# Side-chain mutations in a minibinder against a Gordonia Rv3235 family protein

The site on the target, an Rv3235 family protein from Gordonia, posed a problem of mixed chemistry. Its β-strands displayed aromatic and small nonpolar side chains among polar and charged ones, so a helical binder had to cover a hydrophobic patch while accommodating the groups around it.

Target sequence: MFPRPRSGAGPSRKTVAAAVEARRFTVATSRLLFEVIDRRRGIAHLGDSVSPAIADQVVALVRHDAFRVAETSGAPGGPPARGTVLHRVHVQLRDTSSAEVFGSYTSGGRVRAFAGRVERKPCRVRGADPRAAGRGARAGLGQVEYRWQLVALEFC

Starting minibinder, 89 residues: SLIRRLKEIVRSEGKSKRMILAEIIVELEKNGIPLSDEIIDYLYEAMFSGEDFGELMRDVLYRGGVKGEDPEEVEELLDEMNEVAKENR

The predicted pose of the binder on its target:
């Protein structure tokens, strides 16, 4: 049998919460990512959800039509080409701010694998109105929140 | 065959360990051996630590439905999986 007993304590509440957050983020971001790669959405919709390196990678994928196999196989008069659809997501935490992610998607009627990494990073709260807190210059200084970001991505 | 496909996956160049594991999981599912999230967690931990990955994969393959495969081919695959797990990629 596979399971090996862990020590007498289960995962901490912070660990459980981080895993839930990382998975939710990964599902949402992967769906947006596949829509962008399929040219069903503009790349701006990814926003801060991806690192600059991933944004560059996505631009390259869109430019080279990496997922257009379904359209080229859809001969005139044949059925419409299928889009890229997320199938499965698995998230394995490394710590409360980092997770390895992997799963599968369908493209052109085939199931394919993807892998990546998400990291929880501090972000300055964007666009605090200069007068939102009554003292705009100081409001930006004290407002940091943590957001997940996709920082590595590989496709099969 | 499944064993041949898995050998191709583990021999791929330029792929991270996480990508190799993701491909293994997809290939197993395609061949009628879907894995629970719990088993995937164990495989991931073994792949990332570099310990026990071949042992766990042996259990997956032999209990999950490897039939009629040459045992030498299976053992070669498992050795290669252990080597991949020990790599820093």
């Amino acid at each position: 049998m596979f399971p090996r007993p862990r020590s007498g304590a289960g995962p901490s509440r912070k660990t459980v919460a981080a895993a839930v957050e990382a998975r939710r983020f990964t599902v949402a971001t992967s769906r947006l990512l596949f829509e962008v790669i399929d040219r069903r959405r503009g790349i701006a919709h990814l926003g801060d959800s991806v690192s600059p390196a991933i944004a560059d990678q996505v631009v390259a994928l869109v430019r080279h039509d990496a997922f257009r196999v379904a359209e080229t196989s859809g001969a005139p008069g044949g059925p419409p080409a299928r889009g890229t659809v997320l199938h499965r997501v698995h998230v394995q935490l490394r710590d409360t701010s980092s997770a390895e992610v992997f799963g599968s998607y369908t493209s052109g009627g085939r199931v394919r694998a993807f892998a990546g990494r998400v990291e929880r990073k501090p972000c300055r709260v964007r666009g605090a109105d200069p007068r939102a807190a009554g003292r705009g210059a100081r409001a930006g200084l004290g407002q940091v929140e943590y957001r997940w970001q996709l920082v590595a991505l590989e496709f099969c | 065959s499944l064993i041949r496909r898995l050998k191709e996956i583990v021999r791929s160049e330029g792929k991270s360990k996480r990508m190799i594991l993701a491909e293994i999981i997809v290939e197993l599912e395609k061949n009628g051996i879907p894995l629970s999230d719990e088993i995937i967690d164990y495989l991931y931990e073994a792949m990332f630590s570099g310990e026990d990955f071949g042992e766990l994969m042996r259990d997956v393959l032999y209990r999950g439905g490897v039939k009629g495969e040459d045992p030498e081919e299976v053992e070669e695959l498992l050795d290669e999986m252990n080597e991949v797990a020990k790599e820093n990629r």

In the starting design, binder helix 2 lay against target Phe102, Val111 and Ala113, helix 3 ran past target His90 and Gln92, and helix 4 met target Phe2 in the N-terminal loop. Each variant carried one binder mutation and was compared with the template, the best design up to that point. All structures and outcomes here were predicted by a model and, though plausible, were not checked by experiment.

## 1. Tyr42Glu

Tyr42Glu, in helix 3, ranked about the same as the starting design, which remained the template. The tyrosine had rested on target Pro3, whereas glutamate found no lasting partner. Binder Leu21 also lost contact with target Phe102, as did binder Ile39 and Leu56 with target Phe2. The contacts did not explain why these losses were tolerated.

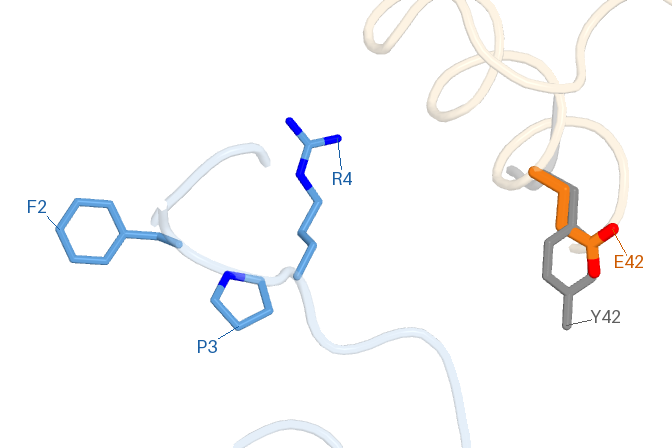
Tyr42Glu near target Phe2, Pro3 and Arg4, with the old side chain in gray, the new one in orange and target residues in blue. These views use one predicted model apiece and draw its polar contacts as dashes; the text counts only contacts that most of the models share.

## 2. Asp41Ser

With Asp41Ser in helix 3, the design was predicted to bind far better and became the template. Aspartate had formed a hydrogen bond with target His90, and serine bonded to target Gln92 instead. A small, neutral hydroxyl may have suited this spot because it costs less to withdraw from water than a carboxylate does.

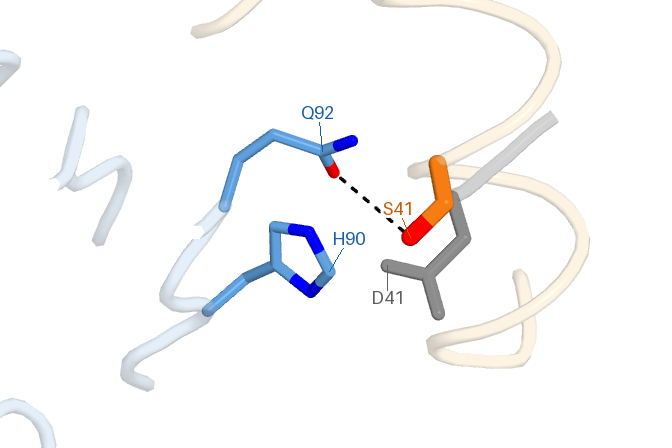
Asp41Ser with target His90 and Gln92.

## 3. Ile25Phe

Ile25Phe, in helix 2, left the ranking essentially unchanged and was not kept. In the template, isoleucine only grazed target Arg88. Phenylalanine settled against target Phe102, but binder Lys30 lost its packing against target Val111, which may have offset any benefit from pairing the rings.

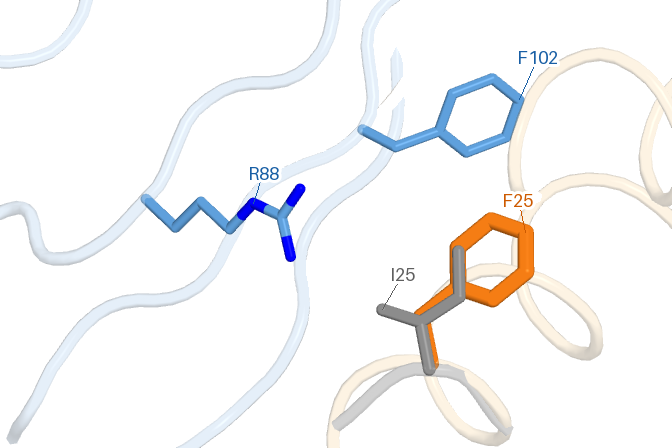
Ile25Phe with target Arg88 and Phe102.

## 4. Leu56Val

The helix 4 mutation Leu56Val ranked level with the template and was set aside. Both side chains lay against target Phe2, suggesting that this nonpolar contact did not need the full reach of leucine.

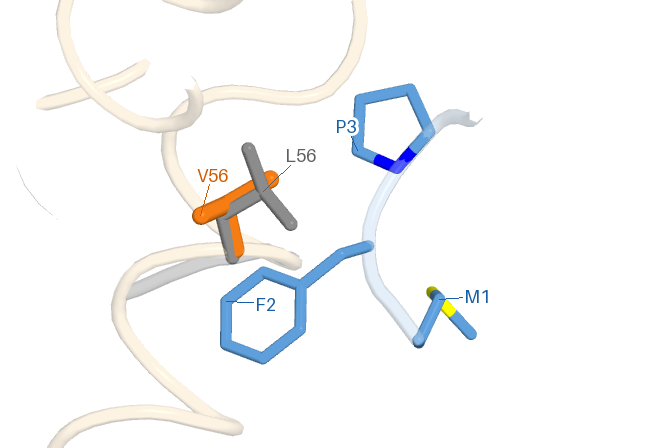
Leu56Val beside target Met1, Phe2 and Pro3.

## 5. Leu21Val

The Leu21Val variant, altered in helix 2, was predicted to bind worse and was discarded. Leucine had pressed against target Phe102, while valine made no consistent contact with the target, probably because it was too short to reach the ring. A new hydrogen bond from binder Ser41 to target His90 evidently did not compensate.

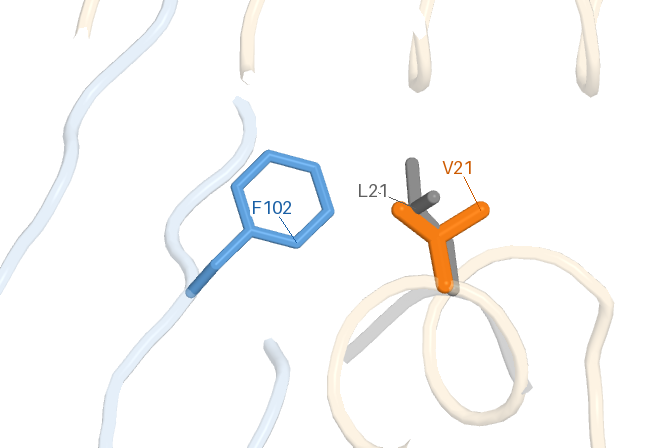
Leu21Val beside target Phe102.

## 6. Asp59Lys

Asp59Lys, in helix 4, made little difference to predicted binding, and the template stood. Aspartate had touched target Met1 and Phe2 and formed a hydrogen bond with the Met1 backbone. Lysine retained only the Phe2 contact, so neither that bond nor the negative charge appeared essential.

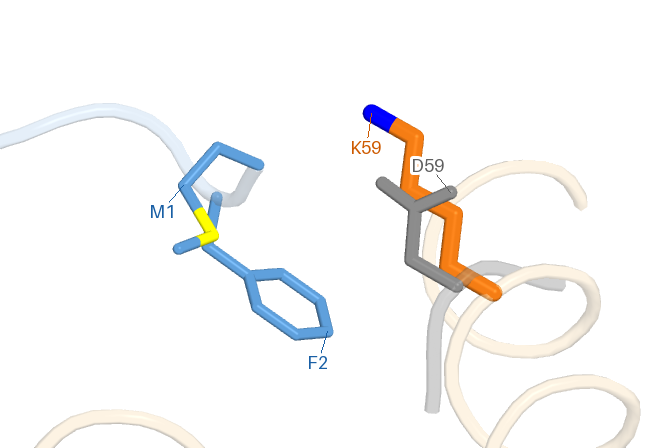
Asp59Lys with target Met1 and Phe2.

## 7. Val26Trp

Val26Trp, in helix 2, ranked worse than the template and was dropped. Valine had sat against target Val111 and Ala113. Tryptophan kept the Val111 contact, bonded to that residue's backbone and reached target His87 and Ser104, but it left Ala113. The packing of binder Lys30 against target Val111 also disappeared, along with a hydrogen bond between binder Glu45 and target Gln92. The bulky indole probably disturbed a close fit over the strands.

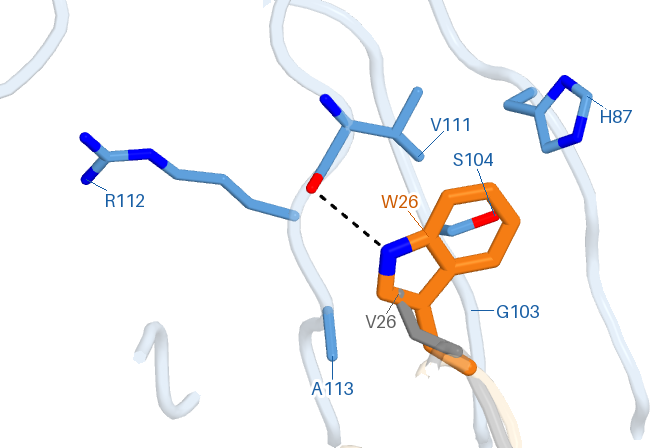
Val26Trp among target His87, Ser104, Val111 and Ala113.

## 8. Asp59Glu

With Asp59Glu in helix 4, the design was predicted to bind about as well as the template, which was retained. Glutamate reproduced the hydrogen bond to the target Met1 backbone and the contacts with target Met1 and Phe2. Together with the lysine variant, this suggested a position tolerant of both length and charge.

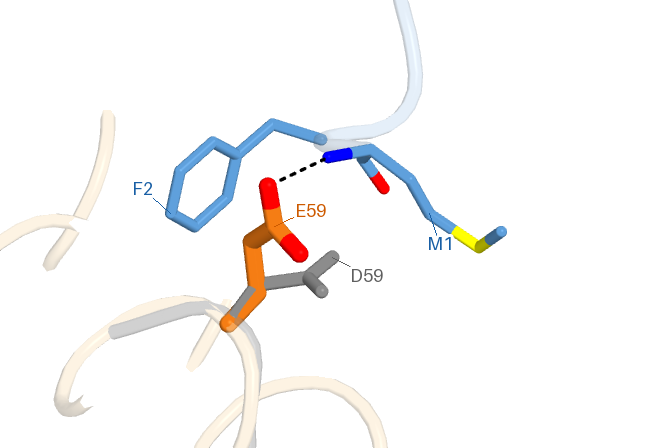
Asp59Glu with target Met1 and Phe2.

## 9. Leu56Tyr

The ranking held steady with Leu56Tyr, in helix 4, and the mutation was not adopted. Tyrosine preserved leucine's contact with target Phe2 and extended to target Pro3. Since valine, leucine and tyrosine all fared alike, covering more of this loop seemed to offer little.

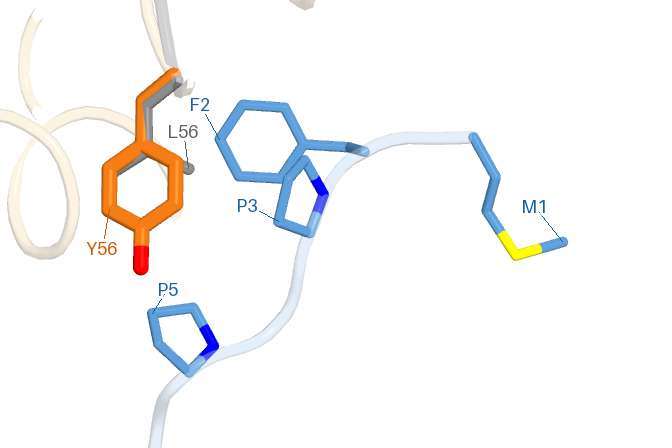
Leu56Tyr near target Met1, Phe2, Pro3 and Pro5.

## 10. Lys30Met

Lys30Met, in helix 2, ranked on a par with the template and did not replace it. Lysine had leaned on target Val111 and donated a hydrogen bond to its backbone. Methionine supplied only the nonpolar contact, implying that the bond brought little net benefit.

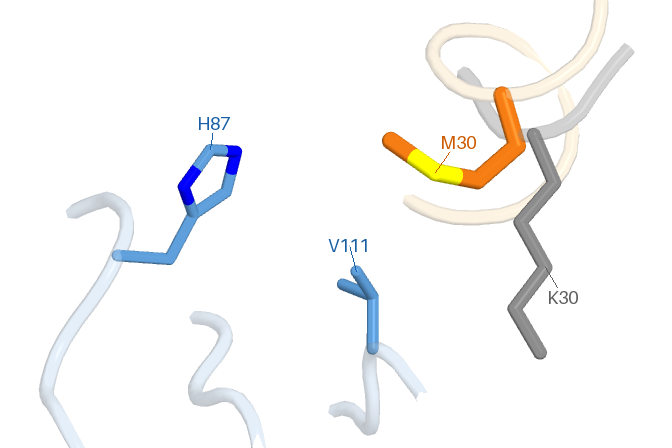
Lys30Met with target His87 and Val111.

## 11. Glu23Ile

Predicted binding was much the same after Glu23Ile, in helix 2, so the template was unchanged. Glutamate and isoleucine each lay against Cys156, the target's last residue. That contact apparently had no strong preference between a charged and a hydrophobic partner.

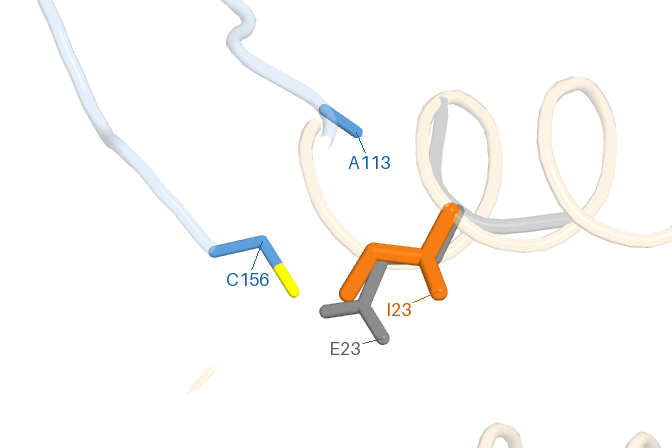
Glu23Ile near target Ala113 and Cys156.

## 12. Glu38Phe

Glu38Phe, in helix 3, ranked neither better nor worse and was not carried forward. Glutamate had no stable target contact, whereas phenylalanine lay against target Arg4 and Pro5. As at binder position 56, extra contact with the N-terminal loop brought no evident gain, perhaps because such a segment offers no firm pocket.

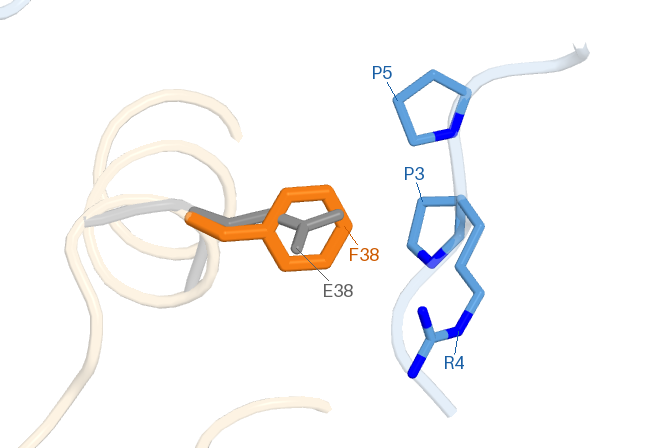
Glu38Phe beside target Pro3, Arg4 and Pro5.

## 13. Ser36Glu

Ser36Glu, in the loop before helix 3, ranked about equally with the template and was left out. Serine and glutamate both merely brushed target Arg88. A carboxylate can pair with arginine, but no salt bridge formed in the model.

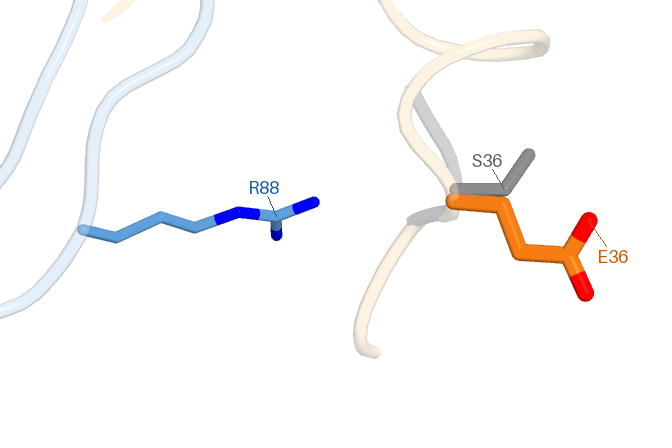
Ser36Glu with target Arg88.

## 14. Ile40Val

The Ile40Val variant, altered in helix 3, was predicted to bind better and became the template. Isoleucine had contacted target His90, and valine touched both His90 and Gln92. Binder Val26 gained contact with target Ser104, and binder Glu29 formed a hydrogen bond with target His90. Meanwhile, binder Asp37 lost its salt bridge to target Arg88, and binder Glu45 its hydrogen bond to target Gln92. Removing a methyl group may have let the helices settle more favorably on the strands.

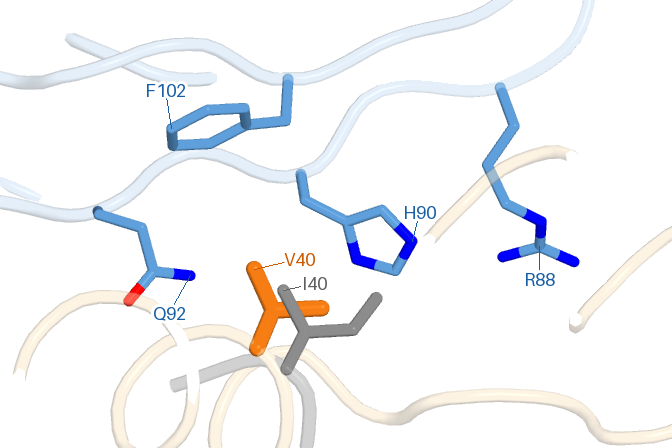
Ile40Val among target Arg88, His90, Gln92 and Phe102.

## 15. Leu21Tyr

Leu21Tyr, in helix 2, ranked worse than the new template and was rejected. Like leucine, tyrosine lay against target Phe102, but binder Ile25 lost contact with that ring. Binder Asp37 also lost a hydrogen bond to target His90, and binder Tyr44 parted from target Arg94, although binder Glu45 regained its bond to target Gln92. Taken with the valine variant, this suggested that leucine was long enough to reach Phe102 yet small enough to leave its neighbors in place.

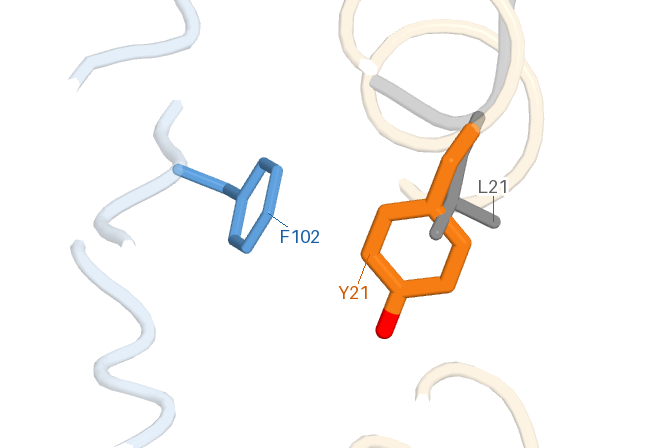
Leu21Tyr beside target Phe102.

## The final design and the target's preferences

The best design combined Asp41Ser and Ile40Val. It ranked far better than the start, and its interface was modelled with confidence.

Final sequence: SLIRRLKEIVRSEGKSKRMILAEIIVELEKNGIPLSDEIVSYLYEAMFSGEDFGELMRDVLYRGGVKGEDPEEVEELLDEMNEVAKENR

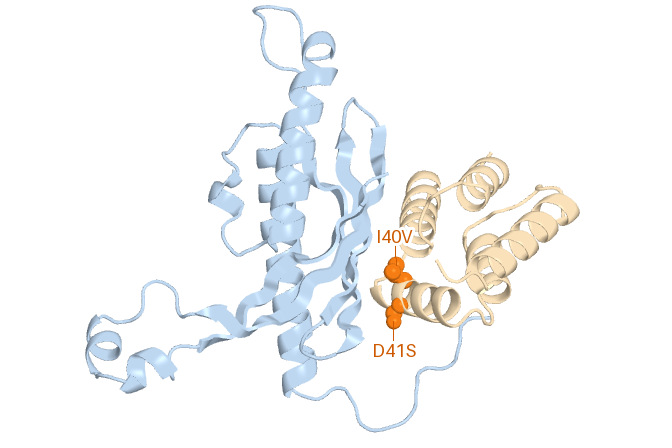
The final complex, with the target in pale blue, the binder in pale orange and the side chains changed by Ile40Val and Asp41Ser as orange spheres.

The predictions favored compact, uncharged side chains opposite target His90 and Gln92, namely valine at binder position 40 and a hydrogen-bonding serine at 41. On the hydrophobic patch, they favored aliphatic residues of matching size, with binder Leu21 against target Phe102 and binder Val26 against target Ala113.

Other parts of the modelled interface were never varied, so their importance remained untested. Binder Met19 lay against target Ala113, Phe114 and the C-terminal residues, and binder Tyr44 against target Arg94, Glu100 and Phe102. Binder Arg18, Glu29 and Glu45 formed salt bridges with target Glu100, Arg88 and Arg94, respectively.

The substitutions tried at binder positions 23, 25, 30 and 36 were tolerated without predicted gain, as were those facing the target's N-terminal loop at 38, 42, 56 and 59. The changes to avoid, according to the predictions, were shortening binder Leu21 to valine and placing bulky aromatic residues at binder positions 21 or 26.